# Mutating an antibody Fv against an Arm DNA-binding domain-containing protein

The target, an Arm DNA-binding domain-containing protein from Pseudomonadota: MRLTDIAVKNAKPSEKPTKISDGKGLYLLVHPNGSKYWQAAYRFDGKQKVYSIGTYPAVSLAEARTSLLEMKSLLASGIDPLQQKRL

The starting antibody Fv: VH: QVQLVQSGAEVKKPGASVKLSCKASGFTLQFYFISWVRQAPGQGLEWMGEILALNGKTNYAQKFQGRVTITADTSTSTAYMELSSLRSEDTAVYYCARIAHIVEIRGRYYKVQLLDSWGQGTLVTVSS VL: DIQMTQSPSSLSASVGDKVTITCHASQGISNYLAWYQQKPGKAPKPLIYAASNLESGVPSRFSGGGSGADYTLTISSLQPEDFATYYCQQSKSKPWTFGQGTKVEIK

Predicted structure:
Amino acid sequence: MRLTDIAVKNAKPSEKPTKISDGKGLYLLVHPNGSKYWQAAYRFDGKQKVYSIGTYPAVSLAEARTSLLEMKSLLASGIDPLQQKRL
Amino acid sequence: QVQLVQSGAEVKKPGASVKLSCKASGFTLQFYFISWVRQAPGQGLEWMGEILALNGKTNYAQKFQGRVTITADTSTSTAYMELSSLRSEDTAVYYCARIAHIVEIRGRYYKVQLLDSWGQGTLVTVSS
Amino acid sequence: DIQMTQSPSSLSASVGDKVTITCHASQGISNYLAWYQQKPGKAPKPLIYAASNLESGVPSRFSGGGSGADYTLTISSLQPEDFATYYCQQSKSKPWTFGQGTKVEIK
């Protein structure tokens, strides 16, 4: 189920960090201190990896989804999104 | 919103080189391949090559290998194509275009290979 | 390189006609096929991707079909704004290649 702006705004912290999925590997990480982070889980070369997008509310749900698309586009072209070196 | 704006028309003599620019806006250049495609007057479309600005990776069509150099500058969001040893048959409109590797259909991502956004084209005329 | 051959090279048609353009690839391309429309003095505009999916904003009178090595673009009822040149393009393997184009002219 995809998140709504209201669900993101109202997400409550718990005693442990919790992940609330938006689908396609995108999730909101809610820390016990109340901080909310956008992250995207993906696989590359058989390994599970996490791409950090940014902090809510500076990065909105719509902006997080745009960043997910950019990351997935690199992945689809055969490039690890965490790799930032030039040739 | 996605836009590619190209440099102006050029007139060159045989043997010269030309370097064209393609400024991107409305998207983050480094995450997308940019292709260059040319079209001689009254002729079809010919793919020349591509670059990914993130790492400088290029692929060139064999026909242009050794004469074409495609570069990108992420700080100015601009891709470039340089074609050397110009001949009259290089007279053409040169396009830059973005490659989309994913489309979203009804909430799902599908892998594609599509030139989804094109620049306006740059005429290069090679004549004595 | 995968060679793309369009048929016909040109055609004359009237408003309201059904137009079919074919595209043959020199090998199977697994639906990695796009169609573009180009008007004089303008950049090509994508119409169809993945053989049969309409790009956003493209009228439903356009449709794509085929599989393997043989593909079609169909315009069900030609409109005045559809007089243009149409290109198929394969994206199965590099270099990416285009058909030679089909010019659709008013009769």

The site centred on a helical stretch of the target from R65 to S77, where leucines 68, 69 and 74 lay among charged and small residues. Target K24, the strand residue Y51 and the loop from I79 onward bordered it. Numbering is sequential along each chain, with no antibody scheme applied. All structures and binding outcomes here came from a structure prediction model, and none was measured.

The starting Fv engaged this surface through its heavy chain. CDR-H1 lay against target E70, L74 and S77, and CDR-H2 against L74 and the following loop. The long CDR-H3 ran along the helix and reached over to target R2 and K24. Each step was built on and compared with the reference, meaning the best design so far.

Step 1. Heavy-chain F31I and I102V together were predicted to be severely damaging. In the reference, F31 of CDR-H1 rested on target E70 and L74, while I102 of CDR-H3 sat against target L69, K72 and S73. The variant could not be placed on the target with confidence, so its contacts were unknown. Both mutations kept hydrophobic character but removed bulk, which may have loosened the fit at two points on the helix.

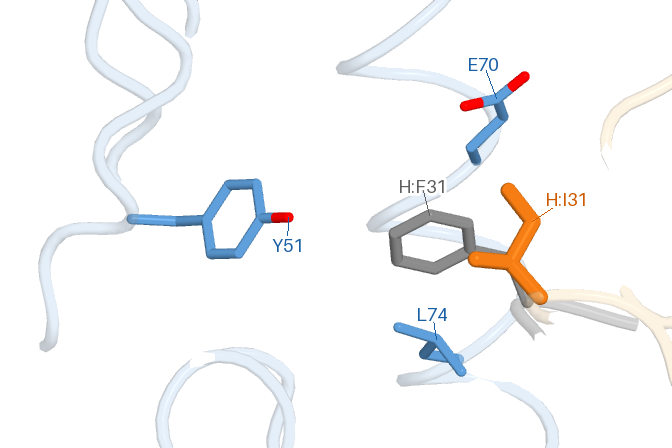
Heavy-chain F31I beside target Y51, E70 and L74, with the old side chain gray, the new one orange and target residues blue. Throughout, dashed lines are the polar contacts of just the one model drawn; the text counts only contacts that most of the models share.

Step 2. With heavy-chain F31Y, F33H, N55D and Y109H, the Fv was predicted to bind far more weakly. Heavy-chain Y109 had spanned target K24, L68, L69 and K72, and F33 had covered target S77, whereas N55 only grazed the target's terminal loop. No reliable pose emerged. Smaller, more polar histidines would plausibly cover those surfaces less well, though any of the four mutations could have contributed.

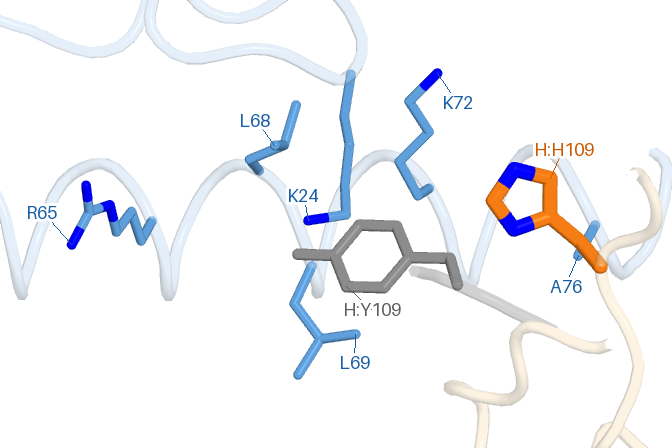
Heavy-chain Y109H, overlaid on the reference pose, with target K24, L68, L69 and K72.

Step 3. The neighbouring heavy-chain mutations F31Y and Y32K were predicted to do great damage. The first added a hydroxyl to the ring lying on target E70 and L74. The second replaced a ring that skimmed target L69, E70 and S73. A lysine there might seem a good partner for the target glutamate, but there was no dependable pose to support such a pairing.

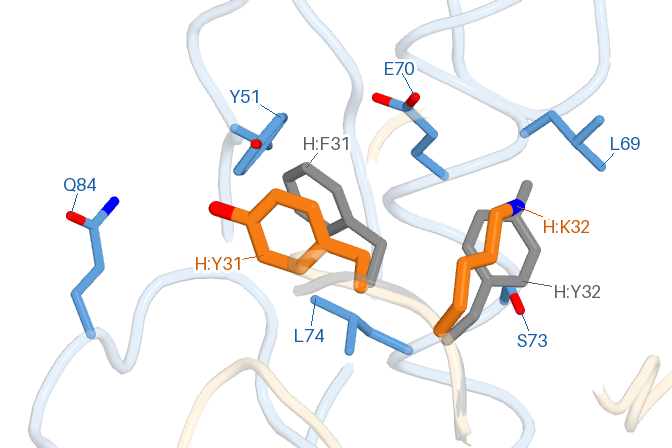
Heavy-chain F31Y and Y32K, superposed on the reference pose, near target L69, E70, S73 and L74.

Step 4. Heavy-chain Q30I, I102Y and Y110Q, combined with light-chain K92Y, gave much weaker predicted binding. Only heavy-chain I102 had been firmly engaged: Q30 brushed target L74, and the other two made no lasting contact. A large ring in place of the isoleucine against the helix was therefore the natural suspect, although the variant's placement was too uncertain to confirm it.

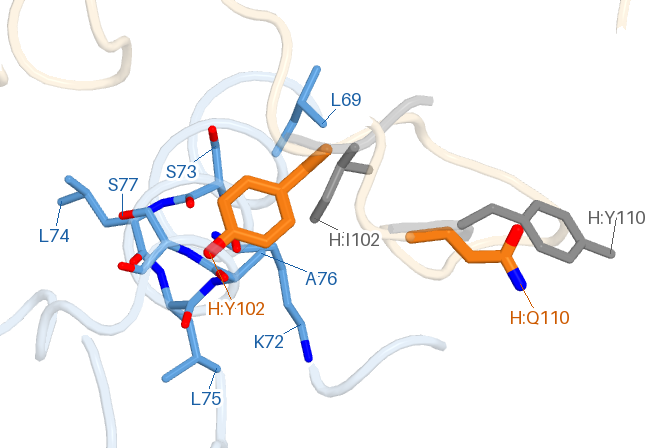
Heavy-chain I102Y and Y110Q, laid onto the reference pose, along target L69, K72, S73 and A76.

Step 5. A variant carrying heavy-chain Y32R, H101L, Y109F and Q113Y was predicted to bind much more weakly. Heavy-chain H101 had leaned on target S77, and leucine removed its capacity for side-chain hydrogen bonds. Y109F kept the ring that had covered target L68 and L69 but dropped the hydroxyl. With four mutations and no trustworthy pose, this did not establish that the hydroxyl mattered.

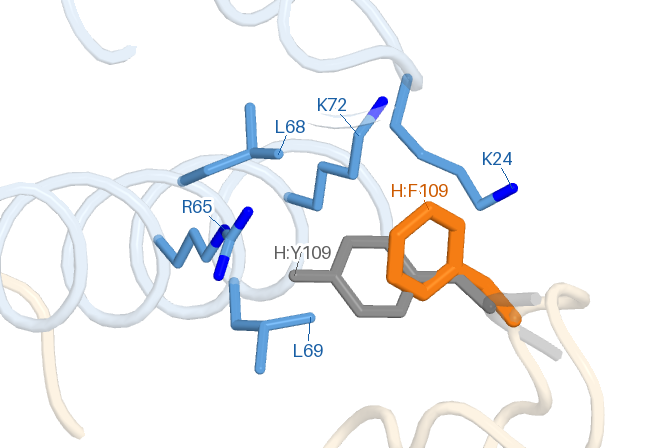
Heavy-chain Y109F among target K24, R65, L68, L69 and K72.

Step 6. Pairing heavy-chain F31P with G107Y was predicted to be highly damaging. Proline removed the ring from target E70 and L74 and restricted the CDR-H1 backbone. In CDR-H3, G107 had made a backbone hydrogen bond to target K24. Glycine allows turns that other residues adopt poorly, so both loops may have been distorted, but no clear binding geometry was obtained.

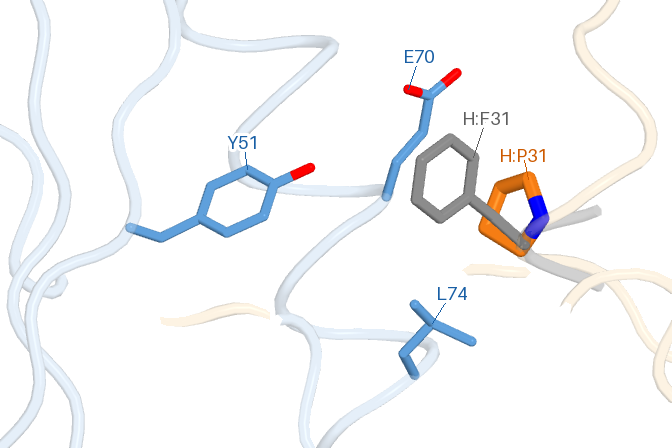
Heavy-chain F31P, overlaid on the reference pose, facing target Y51, E70 and L74.

Step 7. Predicted binding fell sharply with heavy-chain F33E, G56L, G107L and R108G, and the Fv found no convincing position. F33E put a charge where a ring had covered target S77, and G107L again replaced the glycine bonded to target K24. Heavy-chain G56 and R108 had made little or no contact, so any effect there probably came through loop shape.

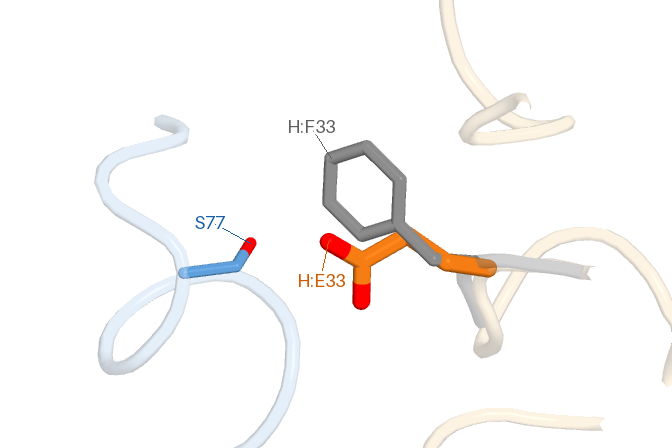
Heavy-chain F33E, set on the reference pose, next to target S77.

Step 8. Heavy-chain F31P, G56P, R108K and K111R were predicted to weaken binding greatly. Heavy-chain K111 had lain against target A76 and hydrogen-bonded to its backbone. Whether arginine could do likewise was unclear, since the complex was poorly defined. The two basic exchanges conserved charge, making the prolines and the loss of the heavy-chain F31 ring the likelier causes.

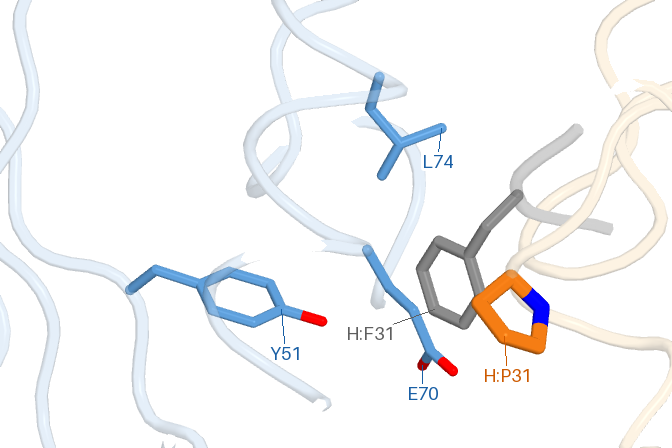
Heavy-chain F31P with target Y51, E70 and L74.

Step 9. The heavy-chain pair N55G and R108N was predicted to be very damaging. Both residues had been peripheral, the first just reaching target I79 and L87 and the second target K24. Those slight contacts did not explain so large a loss, and the variant offered no reliable pose to inspect.

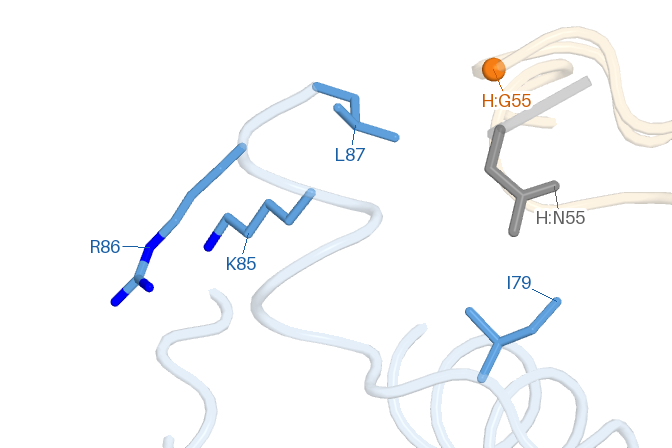
Heavy-chain N55G near target I79, K85, R86 and L87.

Step 10. Heavy-chain F31I, A53L, L54F and E104F produced an Fv predicted to bind far more weakly. Heavy-chain E104 had formed salt bridges with target R2 and K24, which phenylalanine cannot make. The set also changed two side chains resting on target L74, heavy-chain F31 and L54, and enlarged the adjacent A53. In the absence of a credible pose, these effects could not be separated.

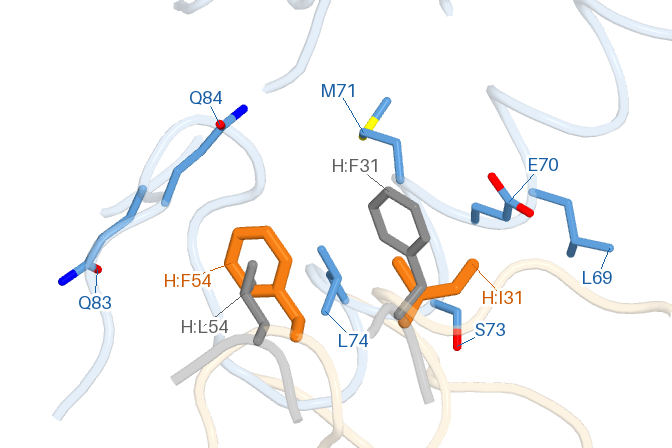
Heavy-chain F31I and L54F, superposed on the reference pose, around target E70, L74, Q83 and Q84.

Step 11. Introducing heavy-chain H101F and I102Y was predicted to be strongly damaging. The original pair had followed the target helix across L69, K72, S73 and S77. Two larger rings side by side may have crowded that surface, although the variant could not be positioned well enough to show it.

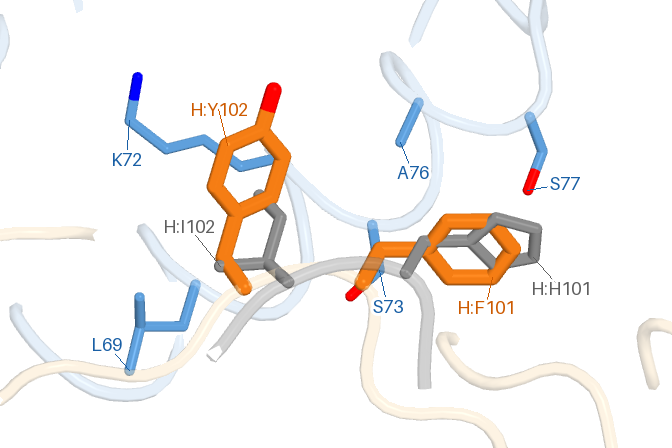
Heavy-chain H101F and I102Y against target L69, K72, S73, A76 and S77.

Step 12. With heavy-chain T28H, F31K, I102Y and Y109W, predicted binding was again much weaker. Every mutation touched a working contact: heavy-chain T28 had hydrogen-bonded to target E70, and the other three had supplied much of the packing on the helix. No new contacts could be assigned, and so many changes in size and charge probably disturbed the fit in several places.

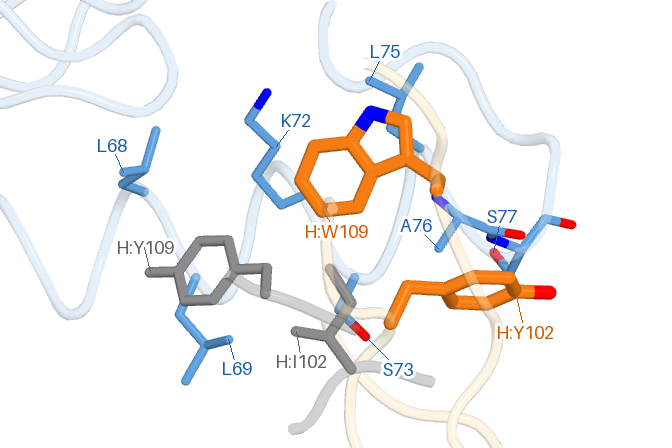
Heavy-chain Y109W and I102Y, laid onto the reference pose, by target L68, L69, K72 and S73.

Step 13. The combination of heavy-chain Q30I, L54E, G107N and Y109W was predicted to be severely damaging. L54E put a carboxylate where leucine had met target L74 and Q84, plausibly a poor match for a partly hydrophobic patch. The two CDR-H3 mutations altered residues that had both contacted target K24. The pose was too uncertain to tell which mattered more.

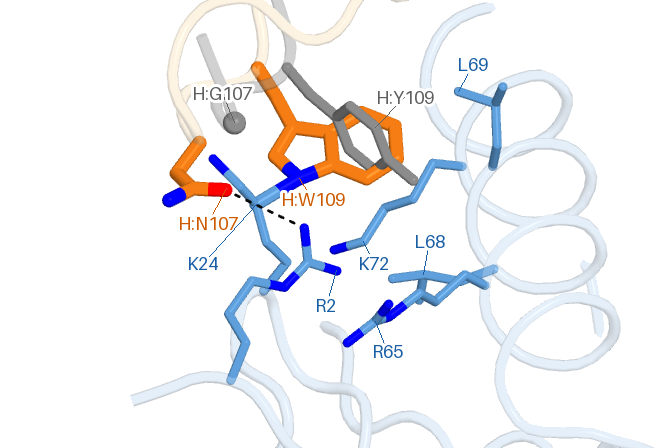
Heavy-chain Y109W and G107N with target R2, K24, L68, L69 and K72.

Step 14. Heavy-chain L54F and A100L were predicted to be advantageous, and this variant became the reference. Where leucine had met target L74 and Q84, phenylalanine lay across L74, I79, P81 and Q83, a largely nonpolar surface suited to a broad ring. Heavy-chain F31 gained a backbone hydrogen bond to target S73, and heavy-chain H101 traded its packing on target S77 for a hydrogen bond. Heavy-chain position 100 made no steady contact before or after, but could have acted indirectly. L54F had also appeared in step 10, suggesting that its companions there were responsible for that loss.

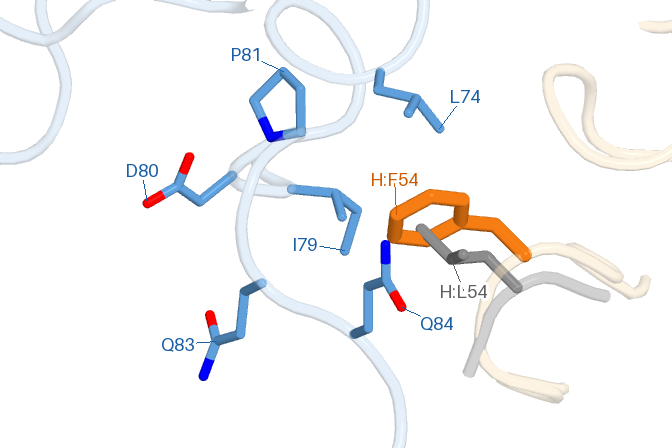
Heavy-chain L54F amid target L74, I79, P81, Q83 and Q84.

Step 15. Adding heavy-chain T28N, F54R and V103L and light-chain E55Q gave an Fv predicted to bind more tightly still, and all four were carried into the new reference. The arginine lay along target L74 and K85, hydrogen-bonded to the backbone of target P81, and made a main-chain to main-chain hydrogen bond with target R86. Its aliphatic stem and polar tip seemed to suit this junction of helix and loop, though no variant isolated its effect. Heavy-chain L103 and light-chain Q55, like their predecessors, had no steady target contact. There were costs: heavy-chain N28 only grazed target E70, heavy-chain E104 lost its salt bridge to target K24, and both hydrogen bonds gained in step 14 disappeared. Heavy-chain H101 instead rested on target A76 and S77.

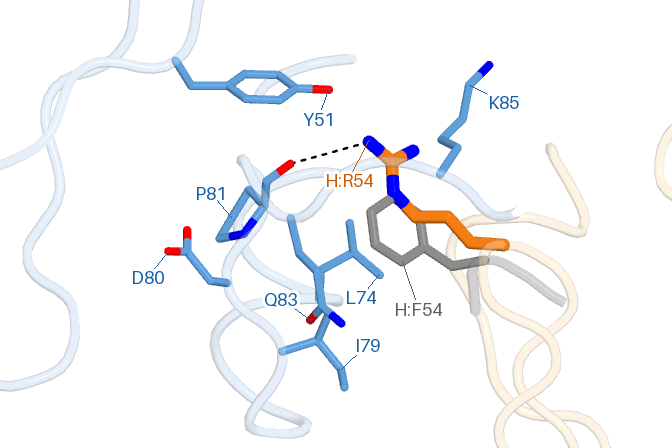
Heavy-chain F54R beside target L74, I79, P81, Q83 and K85.

Step 16. Heavy-chain N55S and G107N were predicted to make binding far weaker than in this reference. Heavy-chain N55 had lightly touched target I79, Q83 and R86, and G107 had kept its backbone bond to target K24. No secure pose remained. As in steps 6, 7 and 13, the result fitted a need for glycine in CDR-H3, but replacements of heavy-chain N55 had also accompanied large losses in steps 2 and 9.

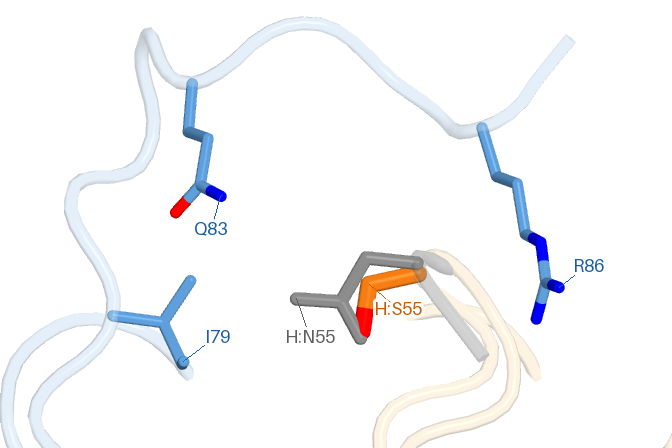
Heavy-chain N55S, overlaid on the reference pose, near target I79, Q83 and R86.

Step 17. Heavy-chain I102Y with Y109L was predicted to be very damaging, and here the new contacts were visible. Tyrosine at 102 kept target K72 and A76 but lost L69. Leucine at 109 retained only target K72, giving up K24, L68 and L69. Heavy-chain H101 also lost its packing on target S77, while heavy-chain F31 regained its backbone bond to target S73. Uncovering the two target leucines was the most plausible reason for the loss.

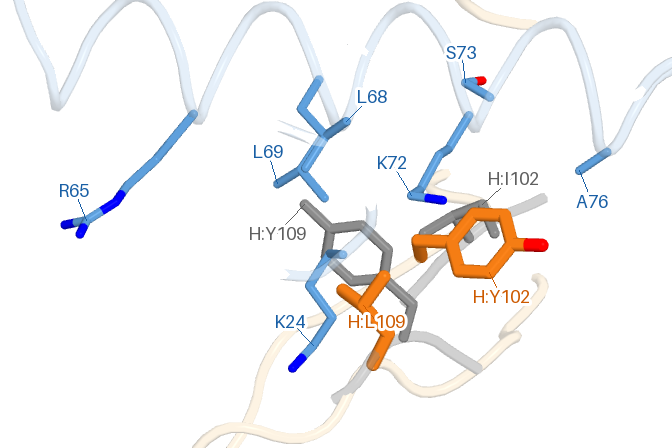
Heavy-chain I102Y and Y109L with target K24, L68, L69, K72 and A76.

Step 18. The Fv bearing heavy-chain Y32L and I102L was predicted to bind more weakly. Leucine at 102 preserved the contacts with target L69, K72 and A76 and added S73. At heavy-chain position 32, however, tyrosine had sat firmly on target S73, which leucine scarcely reached. That lost packing may have accounted for the decline, although the altered branching at 102 could also have played a part.

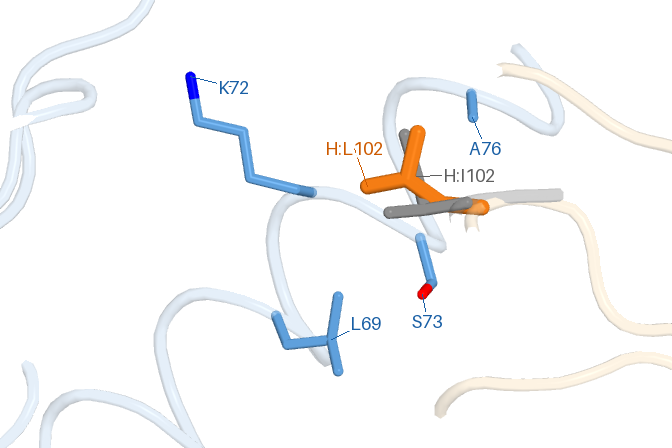
Heavy-chain I102L against target L69, K72, S73 and A76.

The best design overall was the one from step 15, which differed from the start by heavy-chain T28N, L54R, A100L and V103L and light-chain E55Q. It was predicted to bind far more tightly than the starting Fv, with moderate confidence in the modelled interface.

Its sequence: VH: QVQLVQSGAEVKKPGASVKLSCKASGFNLQFYFISWVRQAPGQGLEWMGEILARNGKTNYAQKFQGRVTITADTSTSTAYMELSSLRSEDTAVYYCARILHILEIRGRYYKVQLLDSWGQGTLVTVSS VL: DIQMTQSPSSLSASVGDKVTITCHASQGISNYLAWYQQKPGKAPKPLIYAASNLQSGVPSRFSGGGSGADYTLTISSLQPEDFATYYCQQSKSKPWTFGQGTKVEIK

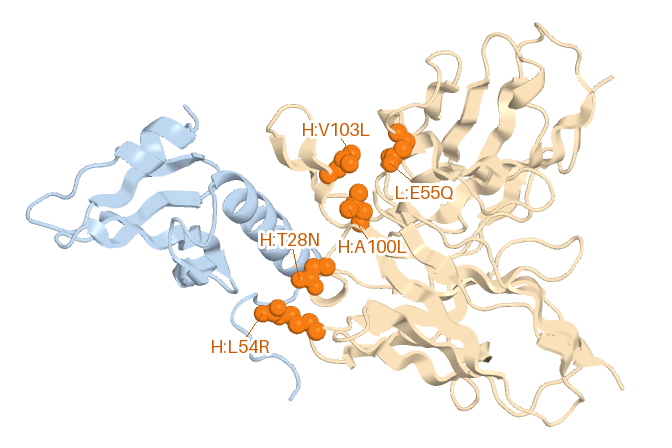
The whole final complex, with the target pale blue, the binder pale orange and side chains that differ from the start as orange spheres.

For this target, the predictions favored a binder that covered the helix's leucines with closely fitted side chains. Heavy-chain I102 and Y109 supplied a branched aliphatic residue and an aromatic ring over the patch around target L68, L69 and K72, while heavy-chain F31 and L52 covered target L74. The rings of heavy-chain Y32, F33 and H101 lay over the small target residues S73, A76 and S77, and glycine at heavy-chain 107 offered its backbone to target K24. Both gains included a larger residue at heavy-chain 54 that stayed on target L74 while engaging more of the following loop, with arginine adding hydrogen bonds to the target backbone.

The predictions disfavored variants that replaced heavy-chain F31, F33, N55, G107 or Y109, put tyrosine at 102 or glutamate at 54, or introduced proline into CDR-H1 or CDR-H2. Every step combined mutations, so these cautions applied to combinations rather than to proven single culprits. Overall, the predictions favored preserving the packing on the helix and extending CDR-H2's contact with the target loop from I79 to R86.